# Mutating a nanobody against a FlgD/Vpr Ig-like domain

A lysine stands out on one strand of the target, a long, positively charged side chain with valine and leucine residues nearby. The target is a FlgD/Vpr Ig-like domain-containing protein from a Gemmatimonadota bacterium, possibly a single domain of it, and the binder is a 125-residue nanobody. All structures and effects on binding described here come from computational prediction, and none is measured.

Target sequence: MHANAPNPFNAETIISFDLPDAGEARLAVFNLAGQQVAQLIDRPLDAGHHTYRWNARTDDGRPLATGVYLYRLEALGMIRSGKRLLLR

Starting nanobody: QVQLQESGGGTVQPGGSLKLSCSAAPETSLILDFMGWFRQAPGQEREFVAGIMVDDDATYYADSVKGRFTISRDNAMNAVYLQMNSVKAEDTAVYYCAAIFEDIDSSSEELYVYWGQGTQVTVSS

This is the structural model for those sequences.
């Protein structure tokens, strides 16, 4: 699972992934306690390469604290995960 | 199934030093990806202190501890250490070891997060 290079100093991150087929996709960010802090994608996507720019904020716009966050992509009956270290 | 064993907490005077230790006994299907330290003072959220990425040994620190704390790892023992120097009253907290493992045997790549039970560090003036 390697959606992005680990870059611990970005306030923003680009999350990239490939879908072999069109289908529903959900991309969410969690803290290490397992709580969802942001939902970035919850919609159908075409097959192909996708990028999403996340601004390191919760869904209500508050900046996230320094920490390690996990992103989780659910698509086509598969789950993929990655991590992003956020330093502020 | 992964157990984190922490040690090293205690009471220390301001300006003093303390070393925390944490080790993990991984399963054969799990690959260690990250180890680090978080802390929580009463009434506060758990906050990142320091971490190390296993694949390139890159280290990261919260601004509040940079220059005073040093994280290191023993590859042979899946262990991480936090050397706390020049401690301040603000460093008083329960310190938690955290580890992230990847399970490469599943049909999906999944990350597993494990926490230690925590060790109290008290900086008394």
């Amino acid at each position: 699972m390697h959606a992005n290079a680990p870059n611990p100093f970005n306030a923003e991150t680009i999350i990239s992934f490939d879908l072999p087929d069109a289908g529903e996709a959900r991309l969410a960010v969690f803290n290490l306690a397992g709580q969802q802090v942001a939902q970035l994608i919850d919609r159908p996507l075409d097959a192909g390469h996708h990028t999403y720019r996340w601004n390191a904020r919760t869904d209500d716009g508050r900046p996230l604290a320094t920490g390690v966050y996990l992103y989780r992509l659910e698509a086509l009956g598969m789950i993929r995960s990655g991590k992003r270290l956020l330093l502020r | 199934q992964v157990q984190l064993q922490e040690s090293g907490g205690g009471t220390v005077q301001p300006g003093g030093s303390l070393k925390l230790s944490c080790s993990a006994a991984p399963e054969t299907s799990l690959i260690l990806d990250f180890m680090g330290w978080f802390r929580q003072a009463p009434g506060q959220e758990r906050e990142f202190v320091a971490g190390i990425m296993v694949d390139d040994d890159a280290t990261y620190y919260a601004d509040s501890v940079k220059g005073r704390f040093t994280i290191s790892r023993d590859n042979a023992m899946n262990a991480v250490y936090l050397q706390m120097n020049s401690v301040k009253a603000e460093d008083t907290a329960v310190y938690y070891c955290a580890a992230i493992f990847e399970d490469i045997d599943s049909s999906s790549e999944e990350l597993y997060v494990y926490w230690g039970q925590g060790t109290q560090v008290t900086v008394s003036s």

Residues are numbered sequentially along each chain, not by an antibody scheme. The lysine is target K83, and in the starting design it forms a salt bridge with binder D33 in CDR1. CDR2 rests against target K83, L85 and L87, CDR3 reaches target I79, S81 and G82, and framework residues cover target L32, T66 and G67. Every mutation is in the binder, and each candidate is built from the running best and compared with it.

## CDR2 and the nonpolar contacts of CDR3

The first candidate is M53E/I104T. Binder M53 in CDR2 packs against target K83 and L85, while I104 in CDR3 has no steady contact. Under this variant, interaction with the target is predicted to be favored, and it becomes the running best. E53 lies against target P6, binder F34 gains contact with K83, and binder E109 gains a backbone hydrogen bond with target S81. An acid near the lysine is a plausible benefit, but neither mutation is tested alone.

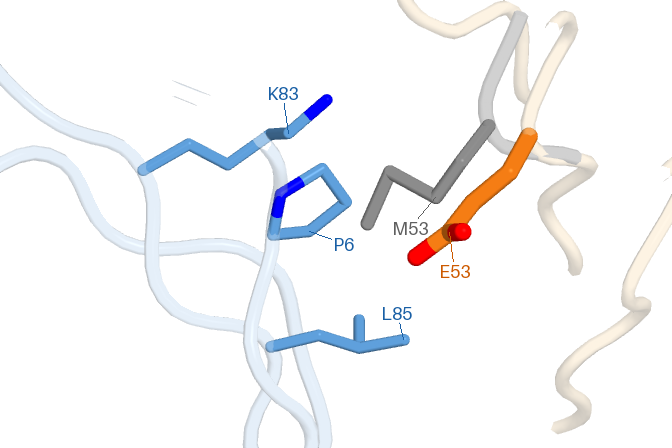
Close-up of M53E with target P6, K83 and L85, showing the old side chain in gray, the new one in orange and the target residues in blue. In every panel, a dashed line is a polar contact in that particular model; the text goes by what most predictions agree on, which may be fewer bonds.

I100W/S108W places two tryptophans in CDR3, where I100 packs against target L32 and S108 only grazes target I79. The predicted effect on binding is strongly negative. The nanobody can no longer be placed with confidence, so there are no new contacts to read. Crowding by one or both large rings is a possible cause.

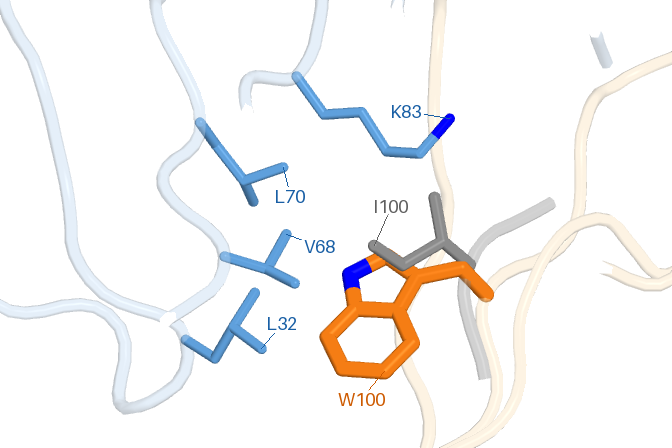
Close-up of I100W with target L32, V68, L70 and K83.

I100M/S108Y changes the same contacts with target L32 and I79, using a flexible chain and a smaller ring. Owing to this pair, the modelled complex weakens, though less severely. Its binding geometry is again uncertain. Methionine may fit less well than branched isoleucine, or tyrosine may be responsible.

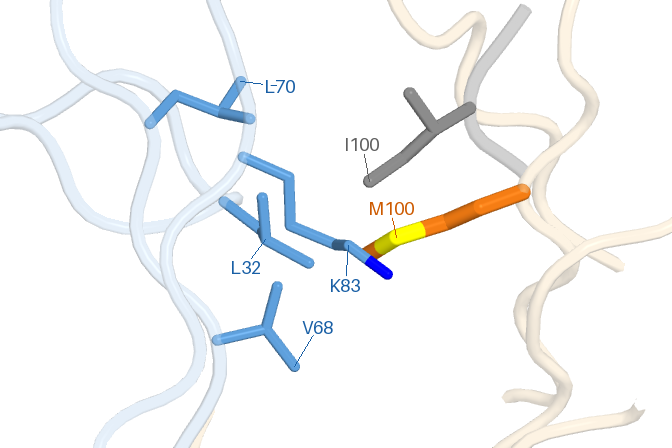
Close-up of I100M with target L32, V68, L70 and K83.

I100F alters only the side chain resting on target L32. The computed call is much worse, and no reliable arrangement emerges. A mutation at position 100 is thus enough to disrupt the model. Together, the three substitutions suggest a space that suits compact isoleucine, with shape mattering as well as hydrophobicity.

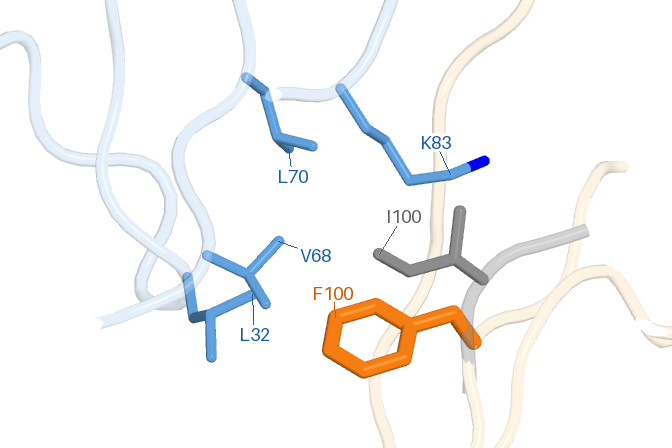
Close-up of I100F with target L32, V68, L70 and K83.

## Polar positions in the binding loops

E110N replaces a CDR3 glutamate that lightly brushes target I79 and S81. Following this mutation, the complex shows essentially unchanged predicted binding, and the running best is kept. N110 forms a hydrogen bond to S81, and the nanobody shifts on the target. The shift may offset whatever the new bond contributes.

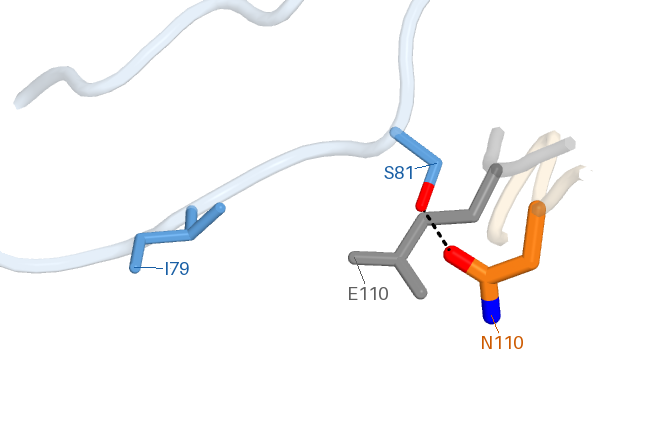
Close-up of E110N with target I79 and S81.

D33L puts leucine in place of the CDR1 aspartate that forms a salt bridge with target K83. It is a predicted loss for binding. The model does not settle on a dependable orientation. Leucine is branched like aspartate but cannot pair with a charge, so losing the salt bridge is the likely explanation.

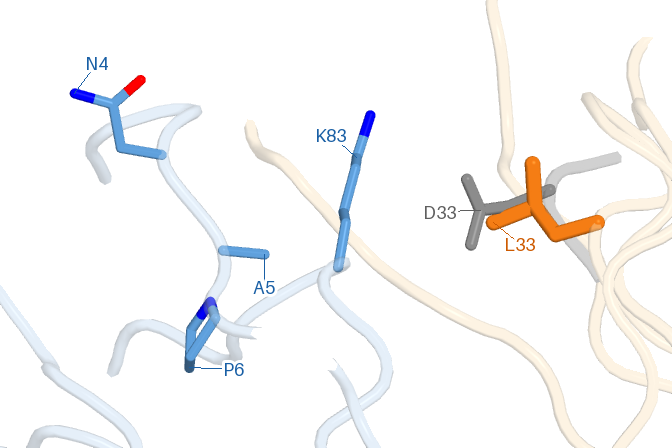
Close-up of D33L with target N4, A5, P6 and K83.

S108R introduces a long, basic side chain where the CDR3 serine makes marginal contact with target I79. Under this variant, interaction with the target is expected to be favored, and it becomes the running best. R108 has no steady target contact at this stage, so the contacts do not explain the gain.

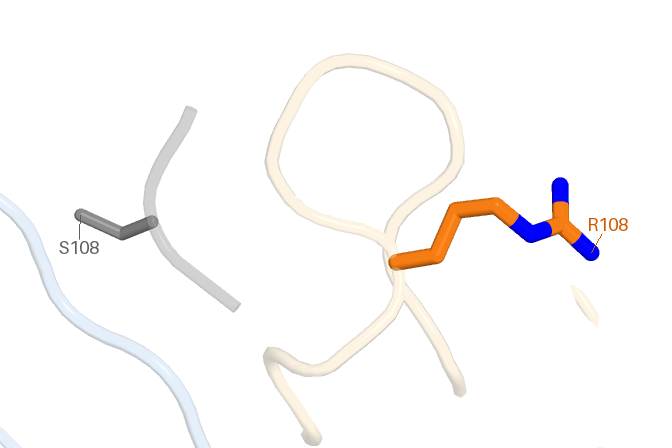
Close-up of S108R, with the old binder laid onto the new pose and no target residue close enough to be drawn.

D33E/E53L lengthens one acid and replaces another with leucine. In the running best, both D33 and E53 form salt bridges with target K83, and E53 also touches target P6. The computed effect on binding is strongly negative, with no trustworthy placement of the nanobody. Removing one carboxylate while displacing the other may leave the lysine poorly paired, although the two effects cannot be separated.

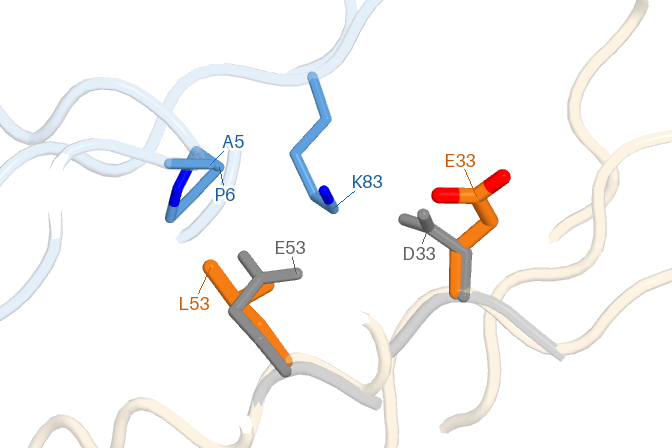
Close-up of E53L and D33E with target A5, P6 and K83, with the variant laid onto the earlier design's pose.

## The target strand from I79 to K83

L111F enlarges a CDR3 side chain that lies across target S81, G82 and K83. Owing to this mutation, the predicted complex weakens. F111 keeps those contacts and also reaches target L70, but binder Y60 loses contact with target P8. The ring may pry the nanobody slightly out of position, gaining packing locally at a cost elsewhere.

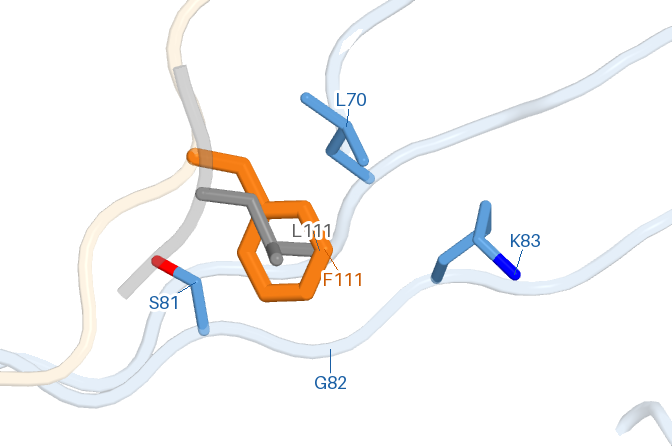
Close-up of L111F with target L70, S81, G82 and K83.

E109Q removes a charge from CDR3 with little change in shape. E109 packs against target R80, forms a salt bridge with it, and hydrogen bonds to target S81 backbone to backbone. The predicted call is better, and this candidate becomes the running best. Q109 gives up the salt bridge but keeps the R80 packing, and its backbone now pairs with target I79 as well as S81. Binder L111 also reaches target L70. A neutral side chain may let the loop lie closer along the strand, which appears to be worth more than an exposed charge pair.

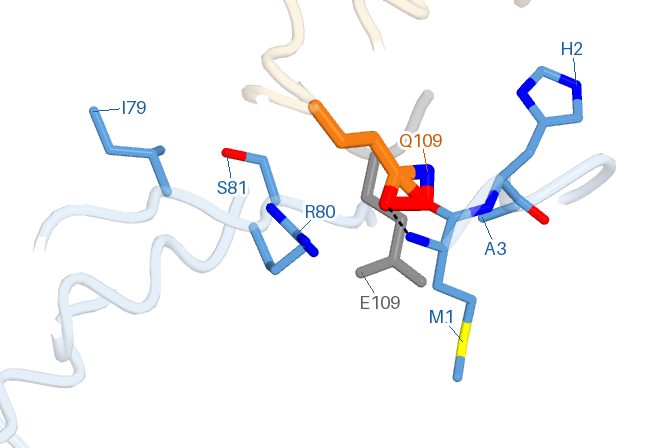
Close-up of E109Q with target M1, H2, A3, I79, R80 and S81.

E53Y/E102N replaces two glutamates: E53, which pairs with target K83, and E102 in CDR3, which has no steady contact. Following these mutations, the complex shows greatly impaired predicted binding, and its geometry is unresolved. Loss of the charge at position 53 is the more obvious suspect, in keeping with the earlier candidate containing E53L. An effect of E102N on the loop cannot be excluded.

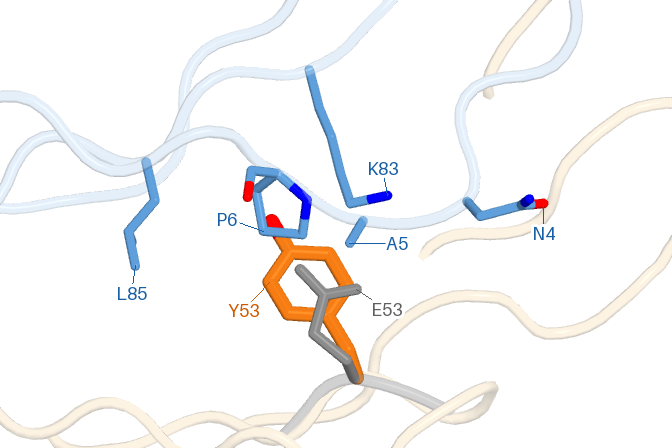
Close-up of E53Y with target N4, A5, P6, K83 and L85, with the variant laid onto the earlier design's pose.

F34M/Q109Y changes the CDR1 ring that packs against target V68 and K83, along with the glutamine that lies along target I79, R80 and S81. The pair is a large predicted loss for binding, and no convincing complex forms in the model. Methionine may not replace the flat packing surface of phenylalanine, or tyrosine may obstruct the backbone pairing. Neither is tested separately.

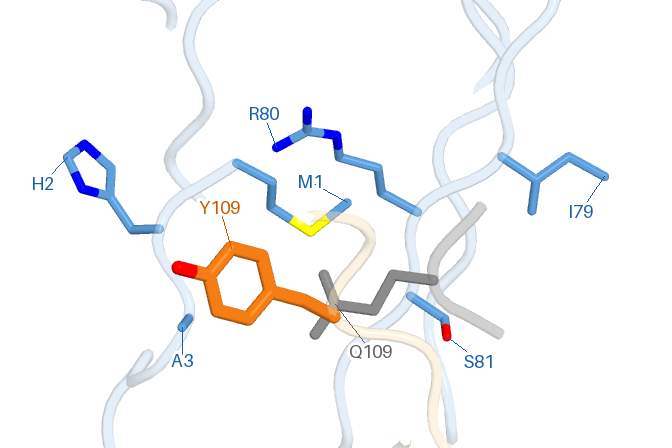
Close-up of Q109Y with target M1, H2, A3, I79, R80 and S81.

Q109S shortens the side chain that packs against target R80, at a position whose backbone bonds to target I79 and S81. Under this variant, interaction with the target is predicted to be about the same, and the running best keeps Q109. S109 preserves the backbone bonds and the R80 contact. This suggests that the position works mainly through its backbone and does not need the length of glutamine.

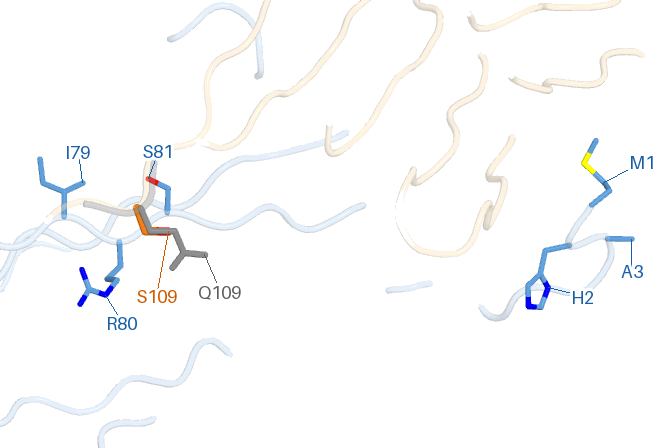
Close-up of Q109S with target M1, H2, A3, I79, R80 and S81.

## CDR2 and the CDR3 backbone

V54A/A58T changes two CDR2 residues, neither in steady contact with the target. The modelled effect on binding is positive, and the candidate becomes the running best. A54 and T58 make no steady contact either, so the interface offers no direct explanation. An influence on the shape of CDR2 is possible, but cannot be assigned to either mutation.

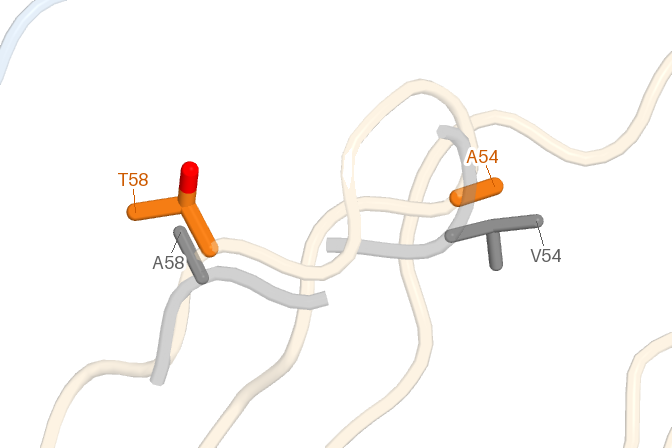
Close-up of V54A and A58T, with no target residue close enough to be drawn.

Y60F/S107P removes a hydroxyl in CDR2 and constrains the CDR3 backbone. Y60 packs against target P8, L85 and L87, and S107 forms a backbone hydrogen bond with target I79. Owing to this pair, the computed complex weakens greatly. F60 retains L85 and L87 but loses P8, and P107 has no steady contact. Binder Q109 loses its bond to target I79, binder F34 leaves target K83, and binder R108 is no longer near the like charge of target R72. Proline lacks an amide hydrogen and restricts the backbone, so it plausibly disrupts the strand pairing, though Y60F may contribute.

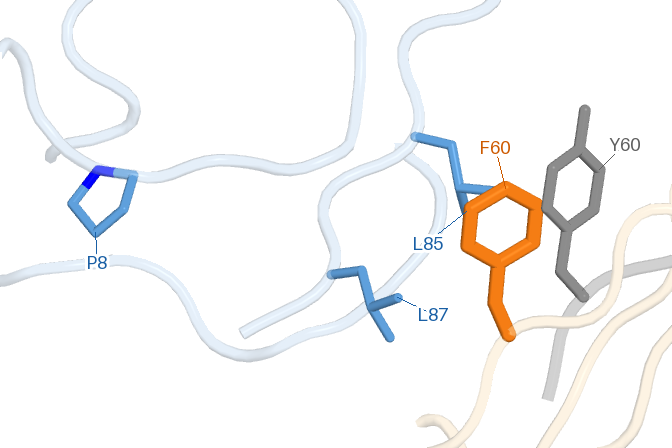
Close-up of Y60F with target P8, L85 and L87.

S107G removes the side chain from the residue whose backbone bonds to target I79. The predicted call is worse. G107 loses that bond and only skims target M78. Glycine can form backbone hydrogen bonds, so the likely problem is added flexibility. Serine seems to support a conformation that neither glycine nor proline maintains.

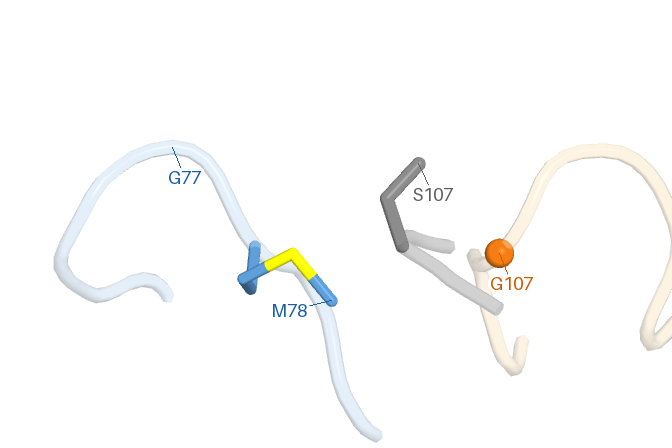
Close-up of S107G with target G77 and M78.

Q109E restores the original glutamate in the current background, where Q109 packs against target R80 and pairs with the backbone of target I79 and S81. Following this mutation, the complex shows impaired predicted binding. E109 keeps the R80 packing and the S81 bond but loses the bond to I79. Binder E110 also loses a salt bridge with target R72, and binder L111 no longer reaches target L70. The reversal supports the inference that a neutral residue here seats the loop better than an acid.

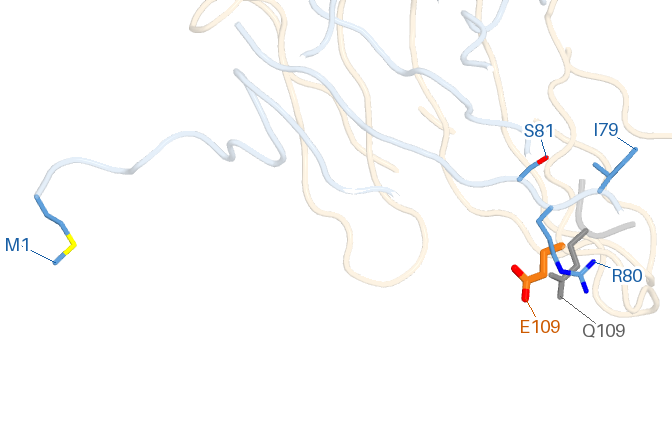
Close-up of Q109E with target M1, I79, R80 and S81.

## The assembled interface

The best design overall carries M53E/V54A/A58T/I104T/S108R/E109Q. It is predicted to bind far better than the starting nanobody, with moderate confidence in the modelled interface.

Final nanobody: QVQLQESGGGTVQPGGSLKLSCSAAPETSLILDFMGWFRQAPGQEREFVAGIEADDDTTYYADSVKGRFTISRDNAMNAVYLQMNSVKAEDTAVYYCAAIFEDTDSSRQELYVYWGQGTQVTVSS

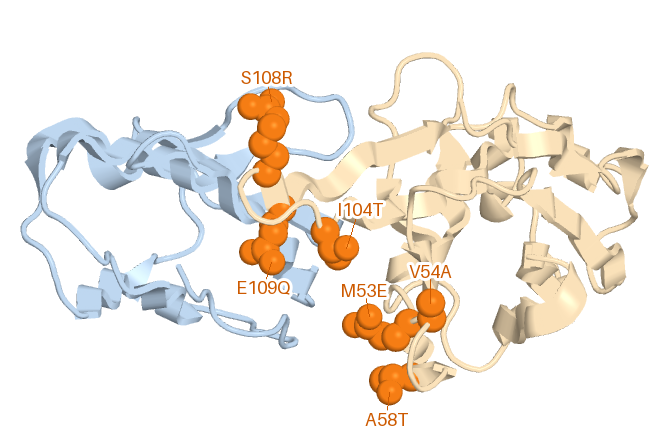
The whole final complex, with the target in pale blue, the binder in pale orange and the side chains that differ from the start as orange spheres.

The predictions favor acidic partners for target K83, supplied by binder D33 and E53, with F34 packing against the lysine and target V68. The evidence is most direct for D33, since position 53 is only ever changed alongside another.

They also favor a CDR3 backbone paired with target I79 and S81. This calls for serine at binder position 107 and a neutral polar residue, glutamine or serine, at 109. Binder E110 pairs with target R72 in the final model, although asparagine is tolerated there in an earlier background. Binder R108 ends up against target I79 and near the like charge of R72, and its benefit remains unexplained.

Nonpolar contacts complete the site. Aliphatic side chains are preferred at binder I100 and at L111, which covers target L70 and S81 to K83. Binder Y60 rests on target P8, L85 and L87. Binder F38, V113 and W115 surround target L32, and F48 covers target T66 to V68 and L85, though none of these four is varied.

The predictions argue against aromatic rings at binder positions 100 and 111, glycine and probably proline at 107, an acid at 109, and removal of the carboxylates that face target K83.